# Substitutions in a nanobody against an Actinomycetes carrier domain-containing protein

The target is a carrier domain-containing protein from Actinomycetes.

Target sequence: MQTQTDVLAEIGELIREVLDGYDPDAVPITRETSFQQDLAFESIDIVVLGTRLTERYGPVVNFPAFLSTLTIQEIIALRVGDLVDYVSAALCRS

Starting nanobody, numbered sequentially along the chain: ELQLVESGGGLVQAGGSLTVSCAASGDTSGIMVMGWSRQAPGKERELVAEIHSDGGTKYADTVKGRFTISRDNAKNTLYLQMNSLKPEDTAMYYCAAYRFRRRPEDSVHWGQGTQVTVSG

Predicted structure:
């Protein structure tokens, strides 16, 4: 079972890959990092990150399916830590 | 530009049924979630039901078992079937659509609302 710190680091790497080509104001990626307010994600970035997550962790990790369990307010407030928790739990169960 | 137009509201007796509709038009790309919220006089707007692009649904506890949300993707139309209506369901019902935008205030689109009034 991977630690939360290891999963955070891996997800941070994937997020930086998705953000490649953005202006270089580096944003620290922590558990509190907001996808909307800190990373400025849009719908296409969610799709790309989802693909990268499935490539890295296998089909047990399905980001669109995870988002479908959330209300609109939960999606708006989504932080990287929430994704880390989802991925960690999915990997633990597989 | 995304536009949401609700219809189908009206007056209904307690215990009755009603379906409200929301037609989405314009730029409908990227919509992840659509849903219904309602606002009764003097109260805050509250979530009623949501449907995700994969078909998953969520309901407020106060409407579970009585309301059904559905979507016709071919018509870009969202529905709320309301059964066993109670006077406390009286409210303005708003359609909402969410898609991921950089600012939260740009992510949610609302319709104008349709009034549902339950008498008796």
């Amino acid at each position: 079972m991977q630690t939360q710190t290891d999963v955070l680091a891996e997800i941070g790497e994937l997020i930086r890959e998705v953000l490649d080509g953005y202006d270089p104001d580096a944003v620290p990626i922590t558990r509190e990092t907001s996808f909307q307010q800190d990373l400025a994600f849009e719908s296409i970035d969610i799709v790309v990150l989802g693909t990268r997550l499935t490539e890295r962790y296998g089909p047990v990790v399905n980001f669109p399916a995870f988002l479908s369990t959330l209300t609109i307010q939960e999606i708006i407030a989504l932080r990287v830590g929430d994704l880390v928790d989802y991925v960690s739990a999915a990997l633990c169960r597989s | 530009e995304l536009q949401l137009v609700e219809s189908g509201g009206g007056l209904v007796q307690a215990g009755g049924s009603l379906t409200v509709s929301c037609a989405a038009s314009g730029d409908t790309s990227g919509i992840m979630v659509m849903g219904w919220s309602r606002q009764a006089p003097g109260k805050e707007r509250e979530l009623v039901a949501e449907i995700h692009s994969d078909g998953g649904t969520k309901y407020a506890d106060t409407v579970k078992g009585r309301f059904t949300i559905s979507r016709d993707n071919a018509k870009n139309t969202l529905y709320l079937q309301m059964n066993s209506l109670k006077p406390e369901d009286t409210a303005m019902y708003y359609c909402a659509a969410y898609r991921f935008r950089r600012r939260p205030e740009d992510s949610v689109h609302w319709g104008q609302g349709t009034q549902v009034t339950v008498s008796g």

All structures and outcomes here are computed predictions, and none has been tested experimentally.

Mutant 1. Tryptophan replaces Glu50 in the binder's CDR2, where the glutamate rests against target Thr71 and Ile72 and hydrogen bonds to the Ile72 backbone. With this substitution, the binder is expected to bind less tightly than the starting design, which remains the incumbent. The mutant cannot be placed reliably on the target. The bulky indole probably fits poorly and cannot accept the hydrogen bond as the carboxylate does.

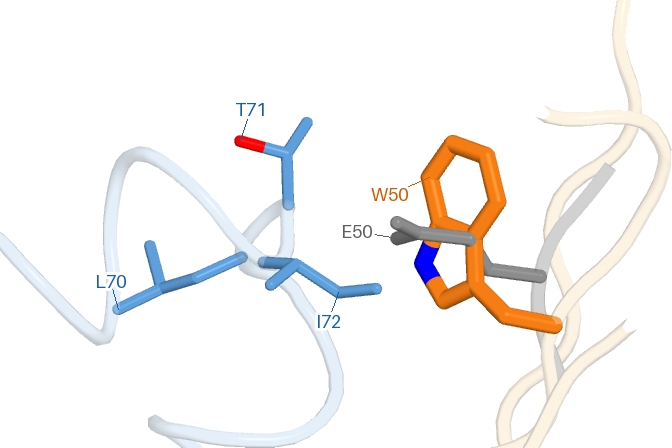
Tryptophan (orange) in place of binder Glu50 (gray), with target Leu70, Thr71 and Ile72 (blue). In every panel, a dashed line is a polar contact in that particular model; the description keeps to bonds found in a majority of the models.

Mutant 2. Phenylalanine takes the place of CDR2 His52, which lies against target Ser68 and hydrogen bonds to the backbones of Ser68 and Leu70. The predicted effect on binding is unfavorable. No dependable bound arrangement emerges, but a ring without nitrogens plausibly makes a poor partner for this polar stretch of backbone.

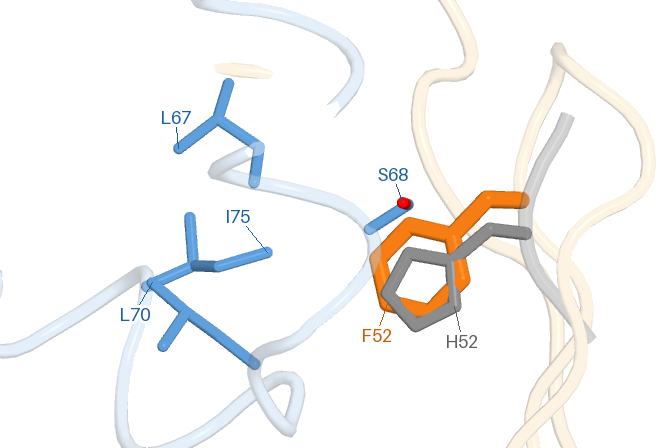
Phenylalanine in place of binder His52, with target Leu67, Ser68, Leu70 and Ile75.

Mutant 3. Asparagine replaces CDR2 Asp54, a hydrogen bond partner of target Ser68. In summary, the prediction is an improvement, and this mutant becomes the incumbent. Asn54 bonds to the same serine, so its contacts do not explain the gain. A neutral amide may cost less to shield from water than a carboxylate, or may be better suited to a target that is acidic overall.

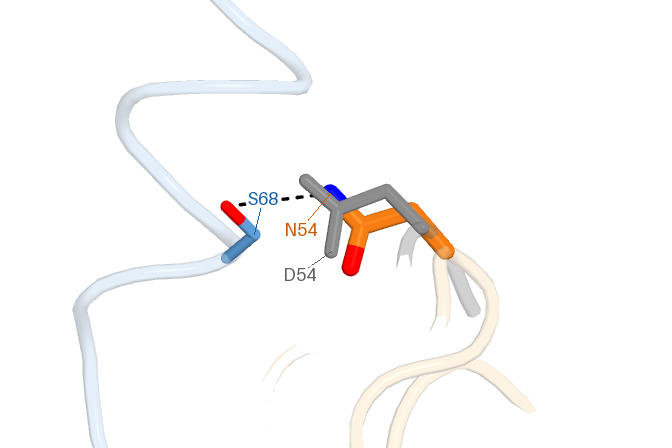
Asparagine in place of binder Asp54, with target Ser68.

Mutant 4. Serine stands in place of binder His52, whose steady contact in the incumbent is packing against target Ser68. The takeaway is that modelled binding deteriorates. Ser52 still meets Ser68, and binder Asn54 now also leans against that residue. The small side chain probably fills the space less well than the imidazole ring.

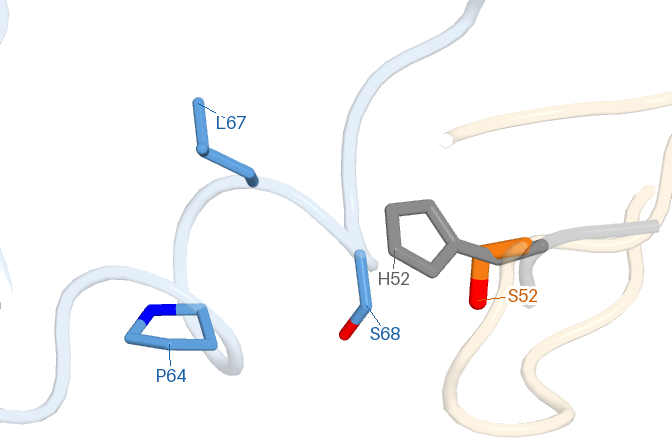
Serine in place of binder His52, with target Pro64, Leu67 and Ser68.

Mutant 5. Histidine replaces Arg99, a CDR3 residue that only grazes target Ser43. With histidine here, the binder is expected to bind much less tightly. Its position on the target becomes uncertain, a larger effect than so faint a contact explains. Arginine may help shape CDR3 or contribute a useful positive charge.

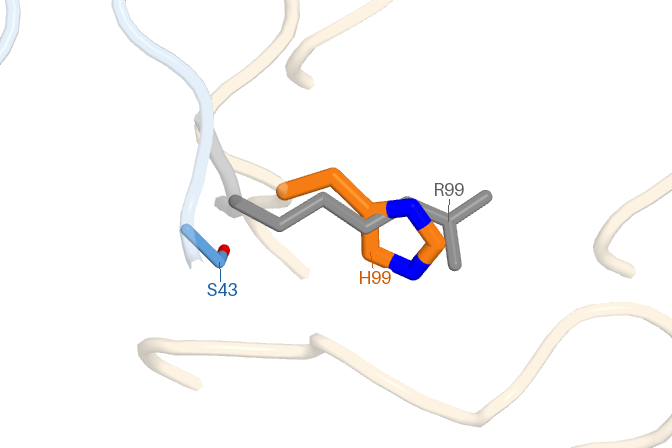
Histidine in place of binder Arg99, with target Ser43.

Mutant 6. Glycine takes the place of CDR2 Lys58, which lies along target Thr69, Leu70 and Thr71 and hydrogen bonds to the Thr69 backbone. The computed effect on binding is strongly unfavorable, and no trustworthy complex results. Glycine removes the whole side chain and frees the backbone, so a loosening of this part of the binder could be responsible.

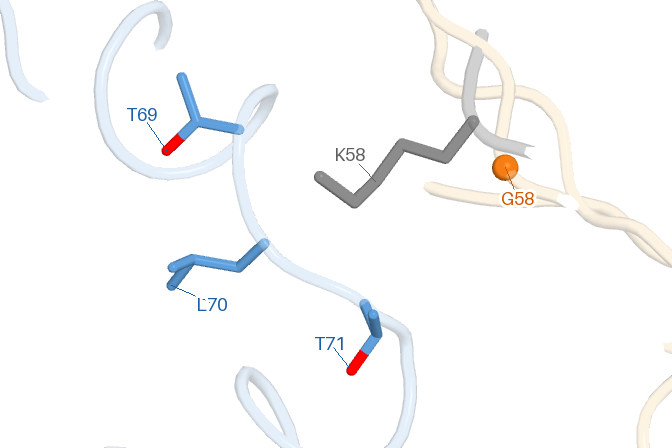
Glycine in place of binder Lys58, with target Thr69, Leu70 and Thr71.

Mutant 7. Aspartate replaces CDR3 Ser107, which hydrogen bonds to target Gln36. The prediction amounts to a large setback. The binder has no well-defined placement from which to read new contacts. A larger, charged group may not fit where the hydroxyl meets Gln36, and the acidic target may also repel it.

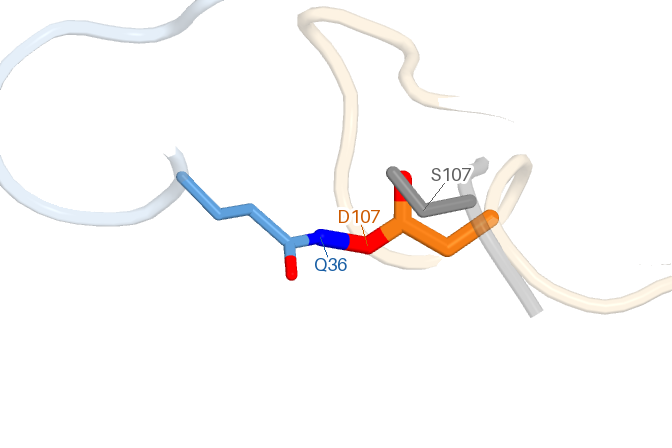
Aspartate in place of binder Ser107, with target Gln36.

Mutant 8. Serine stands in place of CDR3 Tyr98, which covers target Ile72, Ile75 and Ile76 and hydrogen bonds to Gln36. Here predicted binding deteriorates sharply, leaving the bound geometry unresolved. The isoleucines form a hydrophobic patch on a helix, and serine is presumably too short and too polar to cover it.

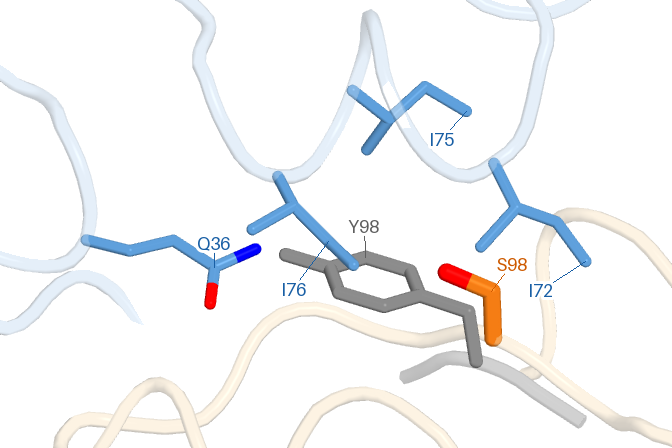
Serine in place of binder Tyr98, with target Gln36, Ile72, Ile75 and Ile76.

Mutant 9. Tryptophan replaces the same Tyr98, between the target's isoleucine patch and Gln36. With tryptophan, the binder is expected to bind far less tightly than the incumbent. Again it cannot be positioned with confidence. Aromatic character alone appears insufficient, and the fused rings may be too wide for the available space.

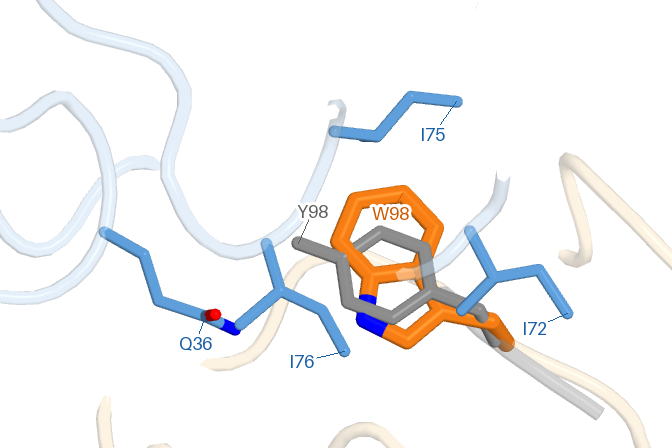
Tryptophan in place of binder Tyr98, with target Gln36, Ile72, Ile75 and Ile76.

Mutant 10. Glycine takes the place of CDR3 Arg101, whose backbone hydrogen bonds to target Gln36. The modelled effect on binding is unfavorable. Gly101 loses that bond and only brushes target Gln36, Ala40 and Phe41, while binder Phe100 gains contact with Gln36. Because glycine could in principle make the same backbone bond, a more flexible loop is a likely cause, perhaps together with the lost charge.

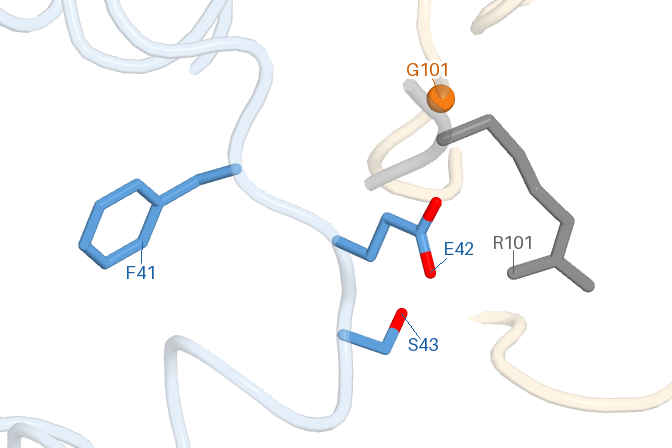
Glycine in place of binder Arg101, with target Phe41, Glu42 and Ser43.

Mutant 11. Serine replaces CDR2 Gly56, which has no consistent contact with the target. The computed result is an improvement, and the new incumbent carries both Asn54 and Ser56. The serine comes just within reach of target Ser68, too marginal a contact to explain the gain. It may instead steady the CDR2 turn by restricting its backbone.

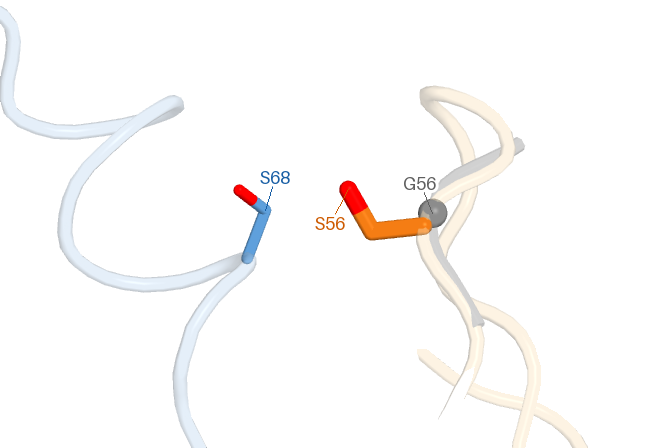
Serine in place of binder Gly56, with target Ser68.

Mutant 12. Tyrosine stands in place of CDR3 Arg103, which makes only glancing contact with target Gln36. The takeaway is that predicted binding holds roughly steady, and the substitution is not carried forward. Tyr103 is similarly peripheral to Gln36, which suggests that neither side chain contributes much to the interface.

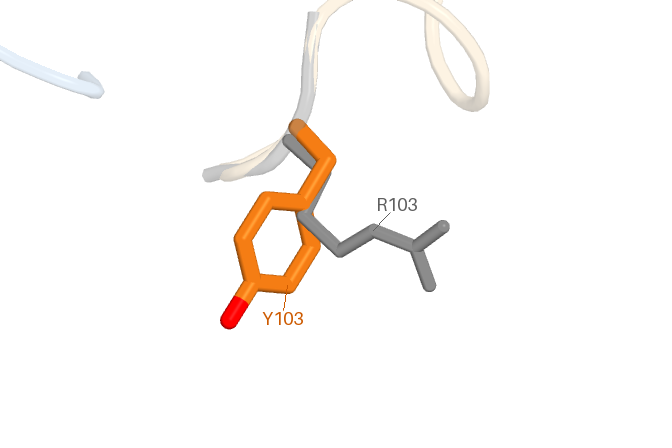
Tyrosine in place of binder Arg103, with no target residue near enough to be drawn.

Mutant 13. Lysine replaces CDR3 Arg102, which sits against target Glu42, forms a salt bridge with it and hydrogen bonds to the Ala40 backbone. With lysine, the binder is expected to bind less tightly. Lys102 touches both residues but makes neither polar interaction, although binder His52 gains a hydrogen bond to the target's Ser68 backbone. Arginine's broad guanidinium group can probably span the carboxylate and the backbone in a way that lysine's amine cannot.

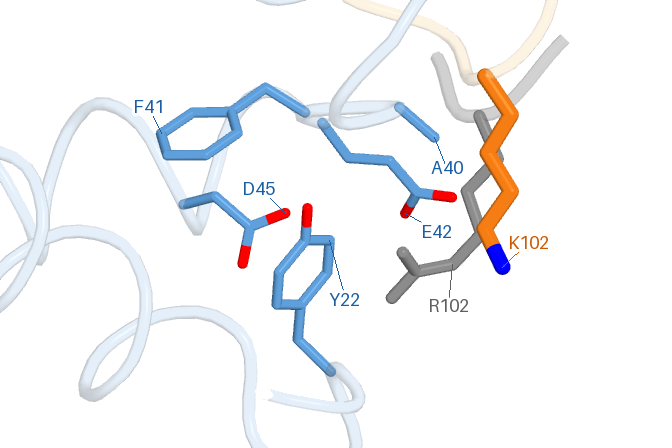
Lysine in place of binder Arg102, with target Tyr22, Ala40, Phe41, Glu42 and Asp45.

Mutant 14. Phenylalanine takes the place of binder Tyr98, which hydrogen bonds to target Gln36 and rests on Ile72, Ile75 and Ile76. The predicted effect on binding is favorable, and Phe98 joins Asn54 and Ser56 in the incumbent. The ring keeps the isoleucine contacts without the Gln36 bond, and binder His52 gains a hydrogen bond to the target's Ser68 backbone. Taken with the serine and tryptophan mutants, this suggests that the patch suits a ring of phenyl size and that the hydroxyl is dispensable.

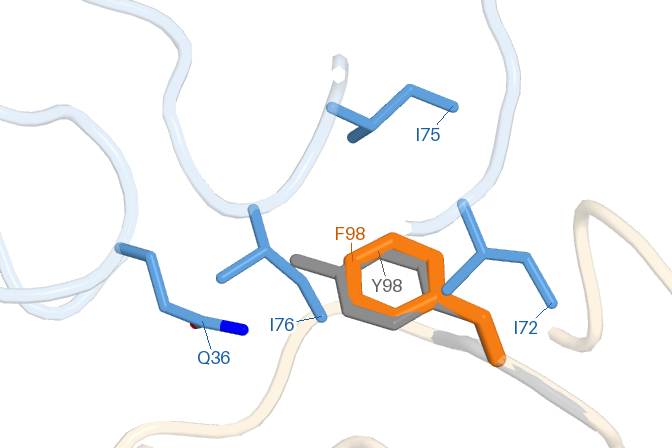
Phenylalanine in place of binder Tyr98, with target Gln36, Ile72, Ile75 and Ile76.

Mutant 15. Asparagine replaces binder His52, which now lies against target Ser68 and hydrogen bonds to the Ser68 and Leu70 backbones. In summary, the prediction is a setback. Asn52 retains the packing and the Leu70 bond but loses the bond to Ser68. Its amide seems to reproduce only part of the imidazole's reach and bonding geometry.

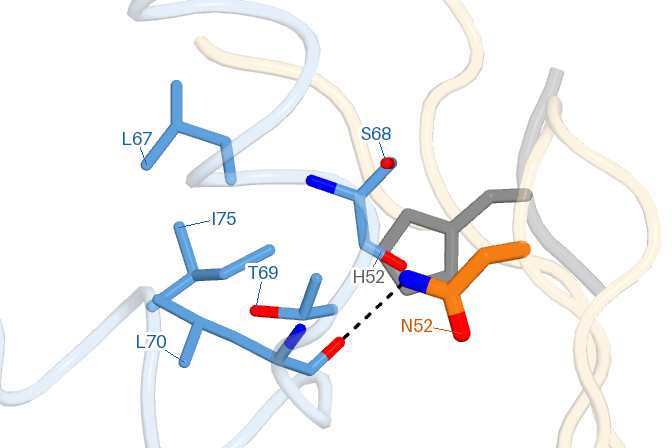
Asparagine in place of binder His52, with target Leu67, Ser68, Thr69, Leu70 and Ile75.

Mutant 16. Lysine stands in place of CDR3 Arg99, which is in faint contact with target Ser43. Here computed binding deteriorates. Lys99 skims Ser43 much as arginine does, so the contacts offer no explanation. Lysine keeps the charge and, like histidine, still falls short, which hints that arginine's shape or hydrogen bonding matters within the binder.

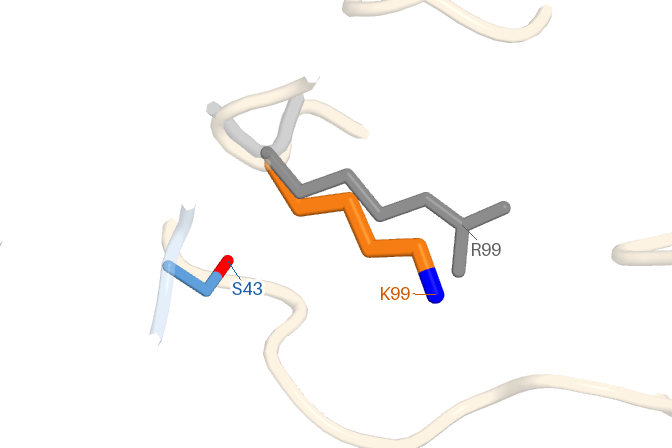
Lysine in place of binder Arg99, with target Ser43.

Mutant 17. Asparagine replaces CDR2 Lys58, which runs along target Thr69, Leu70 and Thr71 and bonds to the Thr69 backbone. With asparagine, the binder is expected to bind about as tightly, and the incumbent keeps its lysine. Asn58 has only a slight contact with Thr71. The lysine's contacts therefore appear dispensable, and the large loss with glycine more likely reflects backbone flexibility or the absence of any side chain.

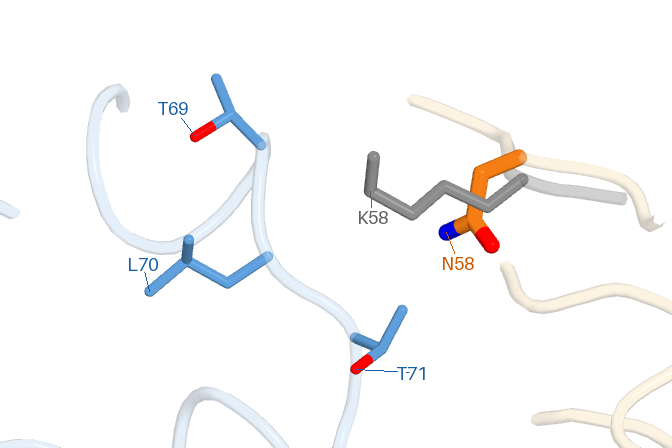
Asparagine in place of binder Lys58, with target Thr69, Leu70 and Thr71.

Mutant 18. Leucine takes the place of CDR3 Phe100, which nestles among target Gln36, Phe41, Glu42, Ile46 and Ile75 while its backbone hydrogen bonds to Ser43. The modelled effect on binding is strongly unfavorable. Leu100 keeps these contacts except that with Ile75. Elsewhere, binder Met32 parts from target Leu67, and binder Glu50 loses its contact with Thr71 and its bond to the Ile72 backbone. New hydrogen bonds from binder Lys58 to the target's Leu70 backbone and from the binder's Arg101 backbone to Gln36 do not compensate. The shorter side chain may fail to fill the pocket, shifting how the whole binder sits.

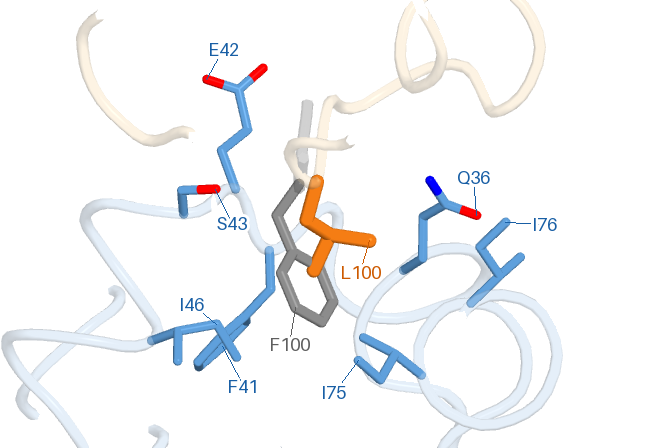
Leucine in place of binder Phe100, with target Gln36, Phe41, Glu42, Ser43, Ile46, Ile75 and Ile76.

The best design of the series is mutant 14, with asparagine in place of Asp54, serine in place of Gly56 and phenylalanine in place of Tyr98. It is predicted to bind far better than the starting design, and its interface is modelled with moderate confidence.

Final sequence: ELQLVESGGGLVQAGGSLTVSCAASGDTSGIMVMGWSRQAPGKERELVAEIHSNGSTKYADTVKGRFTISRDNAKNTLYLQMNSLKPEDTAMYYCAAFRFRRRPEDSVHWGQGTQVTVSG

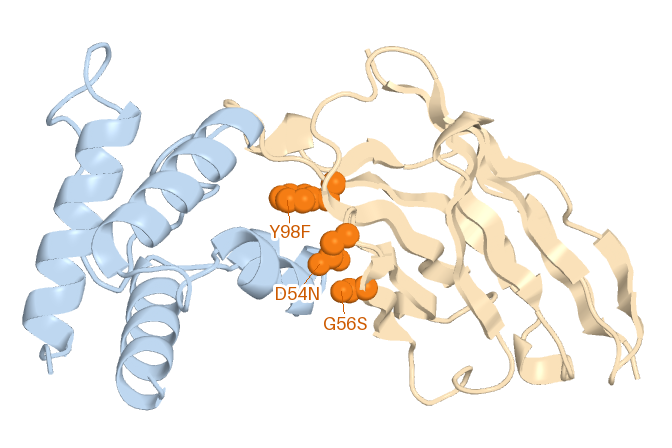
The final complex, with the target in pale blue, the binder in pale orange and the side chains that differ from the start as orange spheres.

Against this target, the predictions favor an interface built on phenyl rings in CDR3. Binder Phe98 covers target Ile72, Ile75 and Ile76, while Phe100 reaches from the target's Phe41 loop to Ile46 and Ile75. Fit appears to matter as much as hydrophobicity: tyrosine is workable at position 98, but serine or tryptophan there, or leucine at 100, brings a large predicted loss. In CDR1, Met32 and Val33 add nonpolar contacts with target Leu67 and Ile72, although neither is varied here.

Around this core, the predictions favor specific polar side chains on the binder: Glu50 for the target's Ile72 backbone, His52 for the Ser68 and Leu70 backbones, Arg102 for Glu42 and Ser107 for Gln36. Near target Ser68, they prefer neutral asparagine to aspartate at binder position 54, and serine to glycine at 56. They also favor keeping arginine at 99 and 101, despite little side-chain contact with the target.

The predictions weigh against tryptophan at binder position 50, phenylalanine, serine or asparagine at 52, glycine at 58 or 101, aspartate at 107, and lysine as a stand-in for arginine at 99 or 102. They leave some room for variation at position 58, which tolerates asparagine, and at 103, which tolerates tyrosine.